The target is Myosin-3 from Helicobacter pylori.

Target sequence: MEVRGCLNFEFVATTYSAMDLIAYVLSDSKYYLESLYNKASQELKDKKSDKGEKLAELFDLLFEYIKDKKFERLKEPSTYDSTCKSLYPEQNTSQKMQRVVLIGYTYDKKTPPYYTIVDMGS

Starting binder: MSSRELEALDRAMEREERRLRRALREVRRAKRRLAAFGDDFPELRRALDAEEHLLEVLIAGMEFLRELIRARRRQ

In silico complex, binder last:
Amino acid sequence: MEVRGCLNFEFVATTYSAMDLIAYVLSDSKYYLESLYNKASQELKDKKSDKGEKLAELFDLLFEYIKDKKFERLKEPSTYDSTCKSLYPEQNTSQKMQRVVLIGYTYDKKTPPYYTIVDMGS
Amino acid sequence: MSSRELEALDRAMEREERRLRRALREVRRAKRRLAAFGDDFPELRRALDAEEHLLEVLIAGMEFLRELIRARRRQ
């Protein structure tokens, strides 16, 4: 039986086309990328849904497609620093980070950045 | 961006969302067919799992951006 038919070209072409359209929308307006970041950040707080994780992953995948060079991704932190914001406001930022949830960015080098969101754990 | 341009963009995104949902159904069907072989093709199973996940991510993003575009059209 031909197993390679399970990975047909059309799956890849469809995802590529959708990624191009989303990246086109995001690259045409600082507003749309900021809106995606804000929505992902908001949804990540919802423990009952994986929507925030999906939107954060989308942000990661498509940031490479952004043509406006004023968008710059922050460096992934190894420790909690001034570029970070905890996922939940009650978390202790002096303890070891459990995971980086959404790497932040700057537009036109402006401060403060769109913060990197980190889960500090319980 | 004009209301006509936003409507054209929303229609384009709607078409892509329908294509993504069709692709997701096909990936899920392929995963069911692959299950008949047990663990004989683990790399292929992982590839199909990854594609399913990517499609779910893109659909979530498309839904959000379309709602944002429609909200701007109402302004």
């Amino acid at each position: 039986m031909e197993v390679r038919g399970c990975l047909n070209f059309e799956f890849v072409a469809t995802t590529y086309s959708a990624m191009d359209l989303i990246a086109y929308v995001l690259s045409d307006s600082k507003y749309y990328l900021e809106s995606l970041y804000n929505k992902a950040s908001q949804e990540l707080k919802d423990k009952k849904s994986d929507k925030g994780e999906k939107l954060a992953e989308l942000f990661d995948l498509l940031f490479e497609y952004i043509k406006d060079k004023k968008f710059e991704r922050l460096k992934e932190p190894s420790t909690y620093d001034s570029t970070c914001k905890s996922l939940y406001p009650e978390q202790n930022t002096s303890q070891k980070m459990q995971r980086v949830v959404l790497i932040g960015y700057t537009y036109d080098k402006k401060t403060p950045p769109y913060y990197t969101i980190v889960d500090m754990g319980s | 961006m004009s209301s006509r341009e936003l409507e054209a963009l929303d229609r384009a995104m709607e078409r892509e969302e329908r294509r993504l949902r069709r692709a997701l159904r096909e990936v899920r069907r392929a995963k069911r067919r692959l299950a008949a072989f047990g663990d004989d093709f683990p790399e292929l199973r992982r590839a199909l799992d990854a594609e399913e996940h990517l499609l779910e991510v893109l659909i979530a993003g498309m839904e959000f951006l379309r709602e944002l575009i429609r909200a701007r059209r109402r302004q």

All structures and binding effects here are computed predictions, not experimental findings.

With p.Leu58Met, binding is expected to decrease relative to the starting design. The binder's Leu58, in its second helix, rests against the target's Thr15 and Met19. The mutant cannot be placed reliably on the target, so its contacts offer no explanation, and leucine stays.

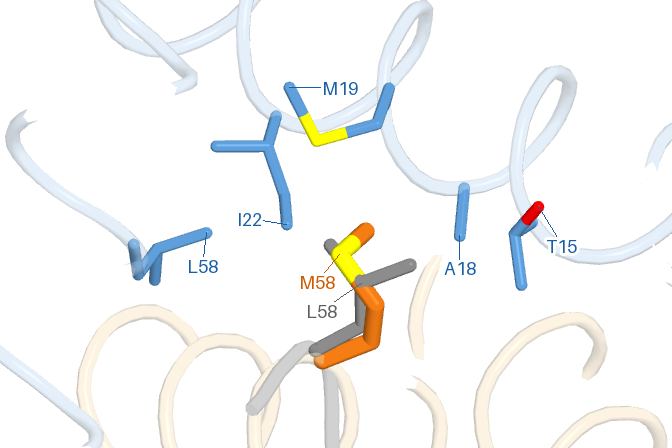
The p.Leu58Met change, with the old side chain in gray, the new one in orange and target residues, including Thr15 and Met19, in blue. Here and below, any dashes link polar atoms that lie close in one sampled model; a bond that most other predictions lack is treated as absent in the text.

The p.Val57Trp mutant should bind less tightly than the running best. In the binder's second helix, Val57 nestles among the target's Lys54, Glu57 and Leu58. Tryptophan may be too bulky here, though without a dependable model of this complex that remains a guess.

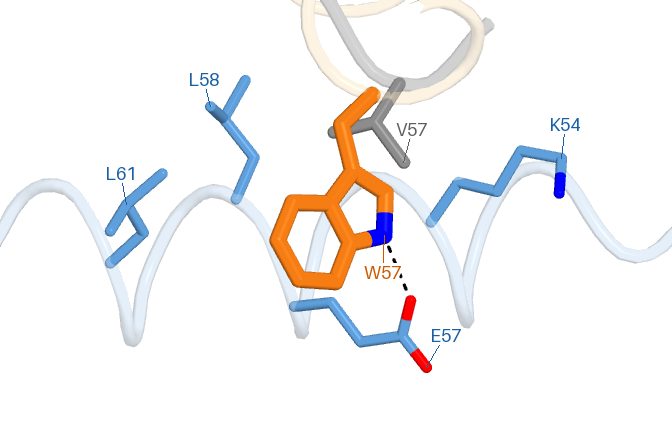
The p.Val57Trp change beside target Lys54, Glu57 and Leu58.

Under p.Ala47Glu, predicted affinity goes up sharply. Alanine at this second-helix position has no lasting partner, whereas glutamate reaches the target's Arg4 and forms a salt bridge. Binder Arg19 also picks up target Thr14, and binder Leu65 meets target Leu26. Pairing opposite charges plausibly drives the gain, and this mutant becomes the running best.

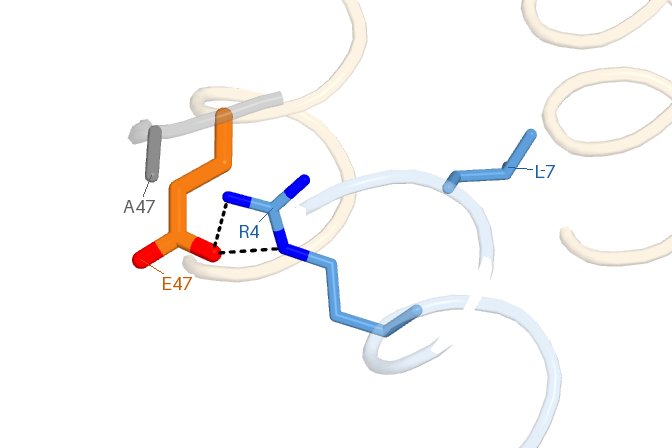
The p.Ala47Glu change near target Arg4 and Leu7.

When it comes to p.Glu16Pro, modelled binding gets worse. Glu16, in the binder's first helix, hydrogen-bonds to the target's Ser17 and leans on its Leu21. Proline keeps only the Leu21 contact, and binder Met1 and Leu9 lose contacts too. Since proline lacks a backbone amide hydrogen, it may disturb the helix itself.

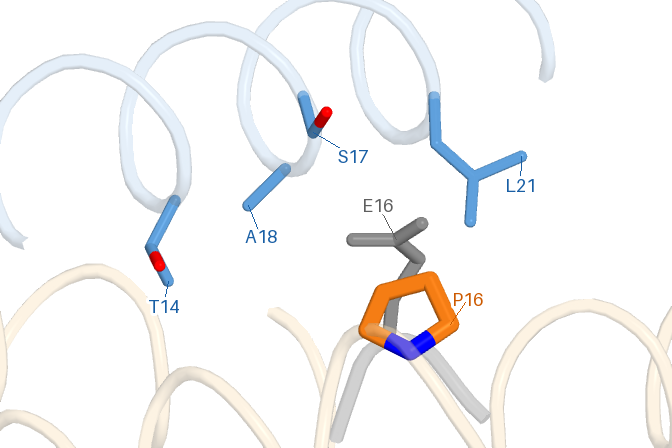
The p.Glu16Pro change with target Ser17 and Leu21.

Once p.Met1Tyr is made, binding is expected to fall far below the running best. At the binder's tip, Met1 touches target Asp28. Tyrosine keeps that contact, adds target Tyr24 and Tyr32, and hydrogen-bonds to the Tyr24 backbone. These richer contacts do not explain the loss, and methionine stays.

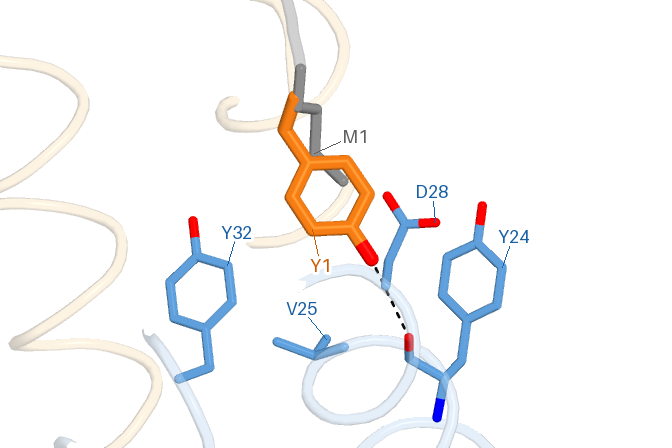
The p.Met1Tyr change among target Tyr24, Asp28 and Tyr32.

The p.Leu6Tyr + p.Phe41Leu + p.Leu54Asn mutant should bind far less tightly than the running best. Beforehand, binder Leu6 only grazes target Tyr32, the binder's loop residue Phe41 has no stable partner, and its Leu54 lies against target Phe11 and Thr15. Putting polar asparagine on that largely nonpolar patch is a likely culprit, but the changes come together and yield no trustworthy structure.

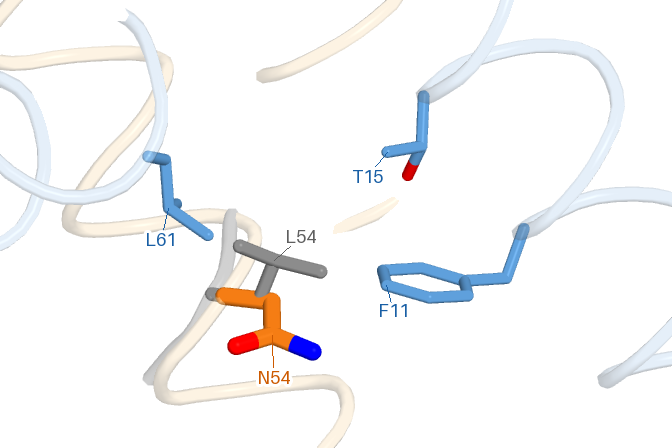
The p.Leu54Asn change beside target Phe11 and Thr15.

Under p.Met13Ala, computed affinity goes up. Met13, in the binder's first helix, covers the target's Leu21 and Val25, while alanine just brushes Leu21. Binder Ala12, Met62 and Leu65 now all reach that leucine, although binder Glu16 lets go of it. The smaller side chain may let its neighbours settle closer, and the change is carried forward.

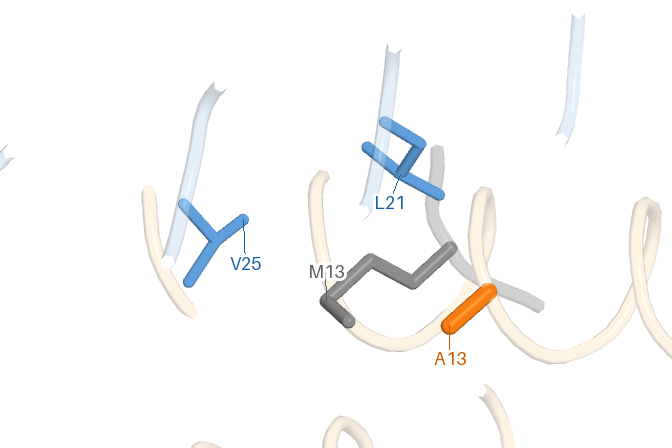
The p.Met13Ala change facing target Leu21 and Val25.

With p.Glu16Met, predicted binding stays about where it was. Methionine gives up the hydrogen bond to target Ser17 but still touches that residue and adds the adjacent Ala18. The bond therefore looks replaceable, which suggests that proline's trouble here lies in the backbone. The running best keeps glutamate.

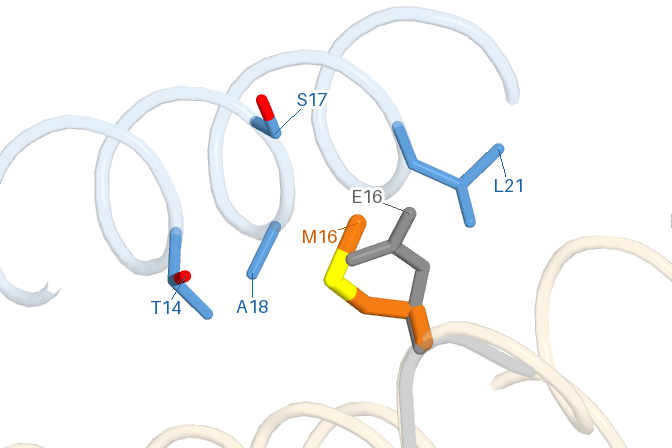
The p.Glu16Met change near target Ser17 and Ala18.

With p.Ala12Leu + p.Val57Arg + p.Leu65Val, binding is expected to decrease steeply. Binder position 12 touches target Leu21 either way, but the new Arg57 loses target Leu58 and the shorter Val65 no longer reaches target Leu21. A salt bridge from binder Glu67 to target Lys39 also disappears. Thinner hydrophobic packing could be responsible, though no single change can be blamed.

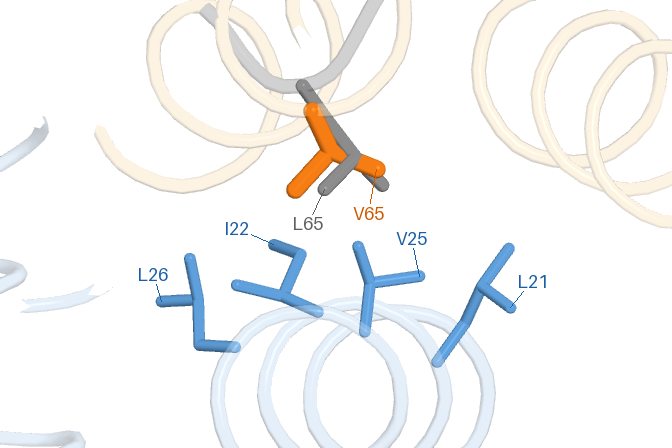
The p.Leu65Val change among target Leu21, Ile22 and Val25.

The p.Asp39Gly mutant should bind about as well as the running best. This position lies in the loop between the binder's helices, where neither residue holds a contact with the target. The change is not kept.

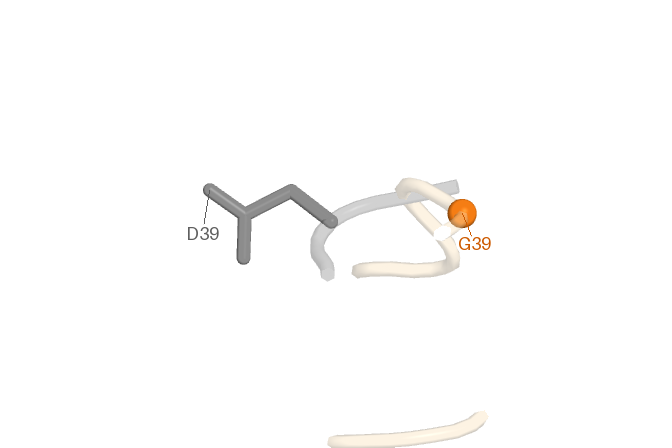
The p.Asp39Gly change, with the old binder overlaid on the new pose and no target residue near enough to draw.

Under p.Phe64Leu, predicted affinity drops sharply. Phe64, in the binder's second helix, spreads across the target's Ser35, Leu36 and Lys39. Leucine loses Ser35, and the salt bridge between binder Glu67 and target Lys39 breaks. The broad aromatic ring seems to fill this spot better, and it stays.

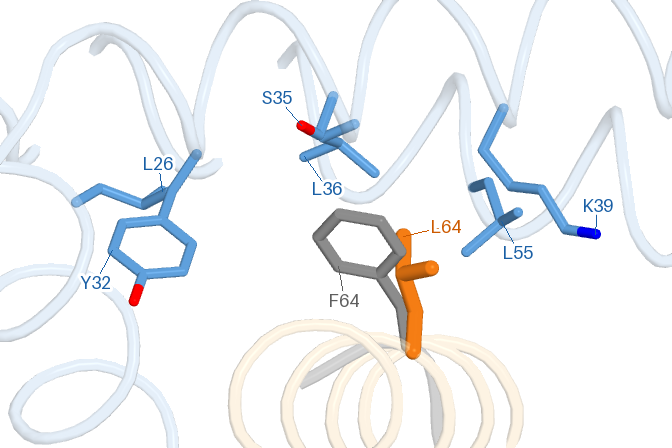
The p.Phe64Leu change against target Ser35, Leu36 and Lys39.

When it comes to p.Met1Arg + p.Glu51Gln + p.Ala60Leu, modelled binding gets better. Where methionine simply touches target Asp28, arginine forms a salt bridge with it, and also lies against target Tyr24 and hydrogen-bonds to it. Binder Gln51 keeps glutamate's contact with target Phe11. Ala60 of the binder only skims target Lys54 and Leu55, whereas leucine settles onto target Lys51 and Leu55. Charge pairing and fuller packing could both help, and all three changes enter the running best with the credit undivided.

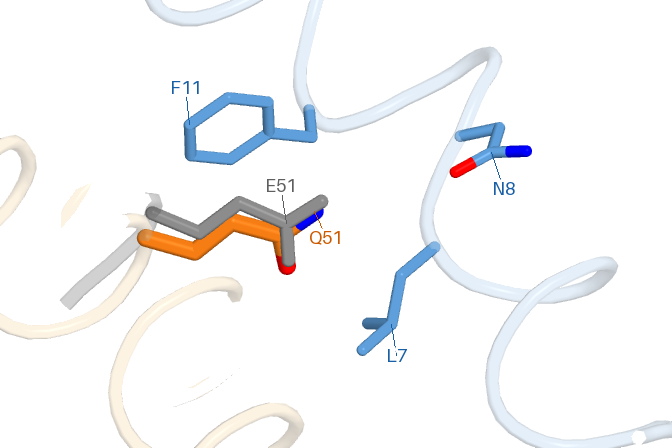
The p.Glu51Gln change near target Leu7, Asn8 and Phe11.

Once p.Arg72Tyr is made, binding is expected to stay roughly level with the running best. Near the end of the binder's second helix, Arg72 lies along target Tyr32 and hydrogen-bonds to it. Tyrosine keeps the packing without the bond, hinting that the bond is dispensable. Arginine remains.

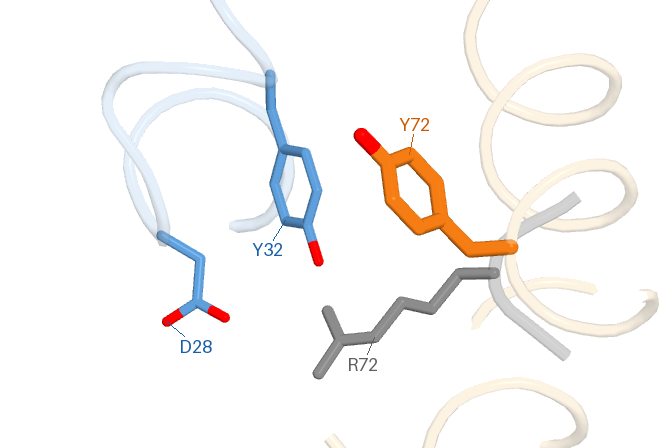
The p.Arg72Tyr change beside target Asp28 and Tyr32.

The p.Glu26Pro + p.Glu47Ala + p.Leu65Phe mutant should bind much less tightly than the running best. Binder position 26 loses target Leu7, and position 47 loses target Arg4. Phenylalanine at 65 keeps the target's Ile22 and Leu26 but trades its Leu21 and Val25 for Leu62. A proline inside the first helix, the reversal of an earlier gain and a bulkier core residue may each contribute.

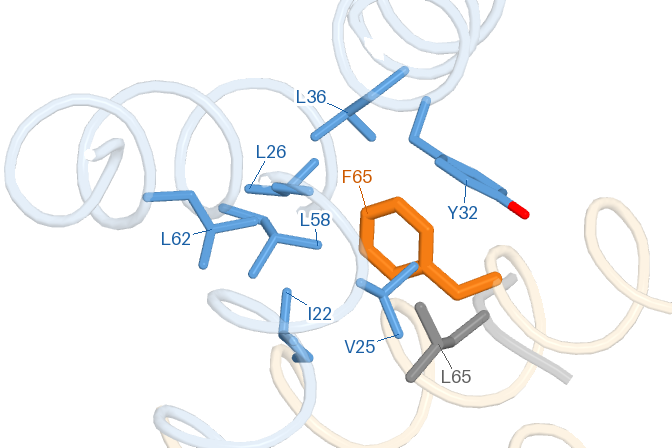
The p.Leu65Phe change among target Ile22, Leu26 and Leu62.

Under p.Leu58Gly, computed affinity goes down a long way. Glycine has no side chain to replace leucine's contacts with target Thr15 and Met19, and binder Leu54 and Leu55 also slip off target Phe11. Since methionine fares poorly here too, the site appears to prefer leucine's particular shape.

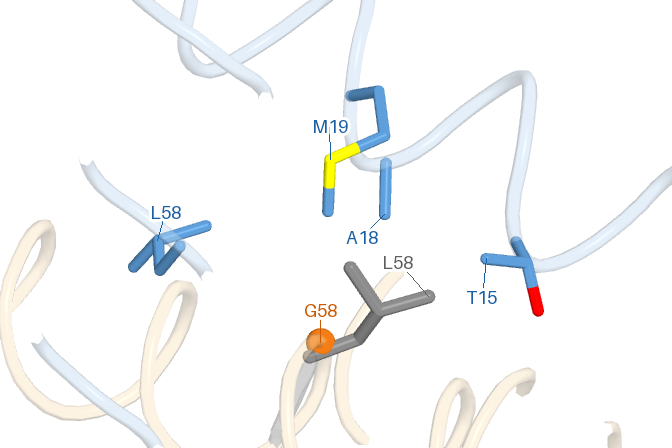
The p.Leu58Gly change facing target Thr15 and Met19.

With p.Gln51Leu + p.Leu60Trp + p.Leu65Ile, predicted binding gets far worse. Binder positions 51 and 65 keep their partners, while tryptophan at 60 holds target Lys51 but loses target Leu55. Elsewhere, binder Leu9, Leu20 and Leu54 part from target Val25, Thr14 and Phe11, respectively. The new shapes may shift how both helices sit, though their effects cannot be separated.

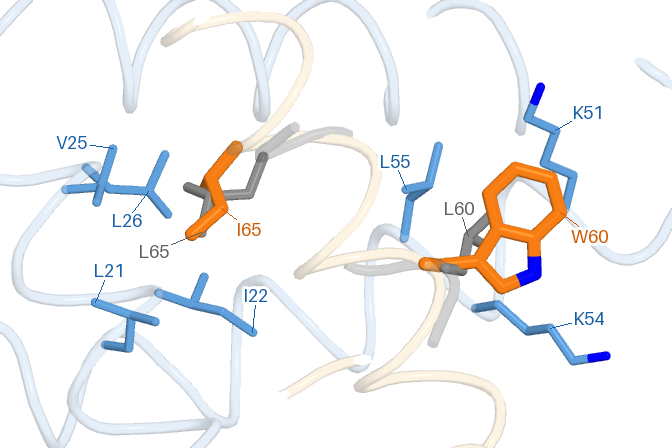
The p.Leu65Ile and p.Leu60Trp changes with target Ile22, Val25, Lys51 and Leu55.

Once p.Phe64Met is made, binding is expected to decrease greatly. In the running best, binder Phe64 spans the target's Leu26, Ser35, Leu36 and Lys39, of which methionine retains only Lys39. As with leucine, being hydrophobic seems insufficient without the ring's breadth.

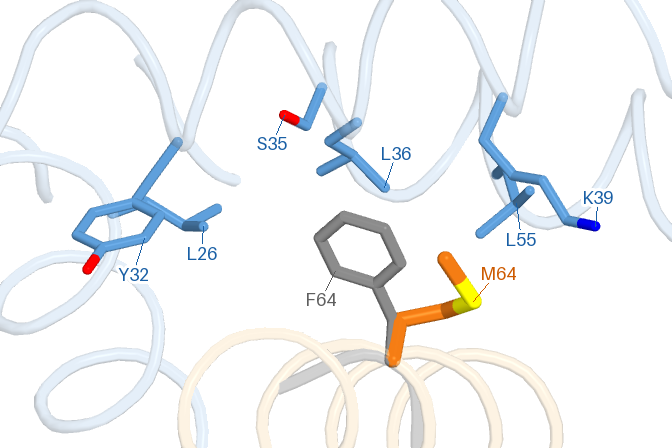
The p.Phe64Met change among target Leu26, Ser35, Leu36 and Lys39.

The p.Leu60Glu mutant should bind about as well as the running best. Leucine touches the target's Lys51 and Leu55, while glutamate lies against its Lys51 and Lys54. A negative charge near these lysines may offset the lost hydrophobic contact, and leucine is retained.

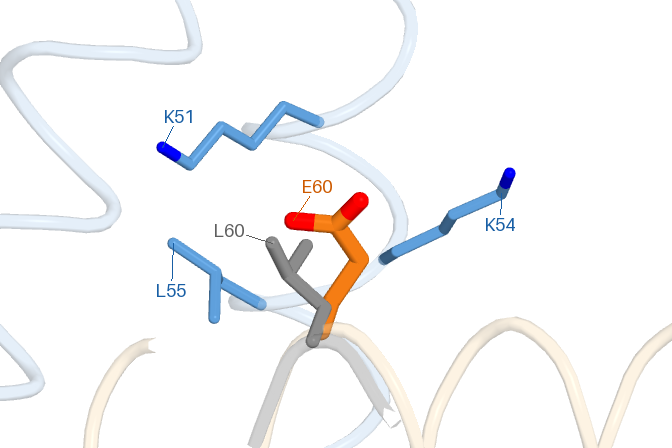
The p.Leu60Glu change beside target Lys51, Lys54 and Leu55.

The best design overall carries p.Met1Arg + p.Met13Ala + p.Ala47Glu + p.Glu51Gln + p.Ala60Leu. Its interface is modelled with confidence, and it is predicted to bind far better than the starting binder.

Final binder: RSSRELEALDRAAEREERRLRRALREVRRAKRRLAAFGDDFPELRRELDAQEHLLEVLILGMEFLRELIRARRRQ

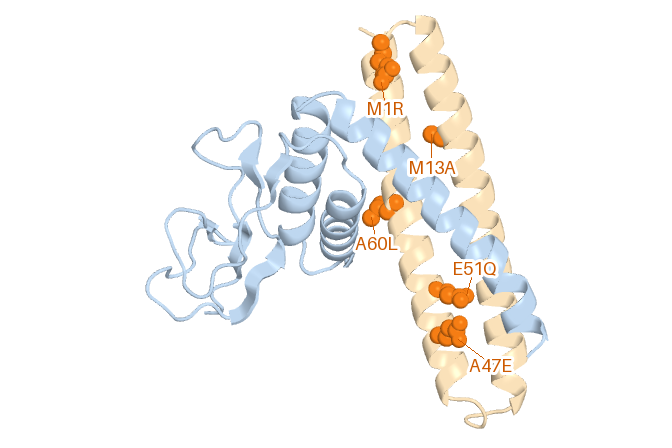
The whole final complex, with the target in pale blue, the binder in pale orange and side chains that differ from the start as orange spheres.

For this target, the predictions favor a hydrophobic stripe along the binder's second helix: compact Val57 against target Leu58, binder Leu58 on target Thr15 and Met19, and aromatic Phe64 across target Leu26, Ser35, Leu36 and Lys39. Leucine also looks preferable at binder positions 54 and 65, although that evidence comes only from combined changes.

Around the stripe, they favor glutamate at binder position 47 near target Arg4, a small residue at 13 beside target Leu21, and possibly arginine at 1 facing target Asp28. Binder positions 16, 60 and 72 accept some quite different side chains. They disfavor proline within the first helix, tyrosine at 1, bulk at 57, and trimming or reshaping the side chains at 58 and 64.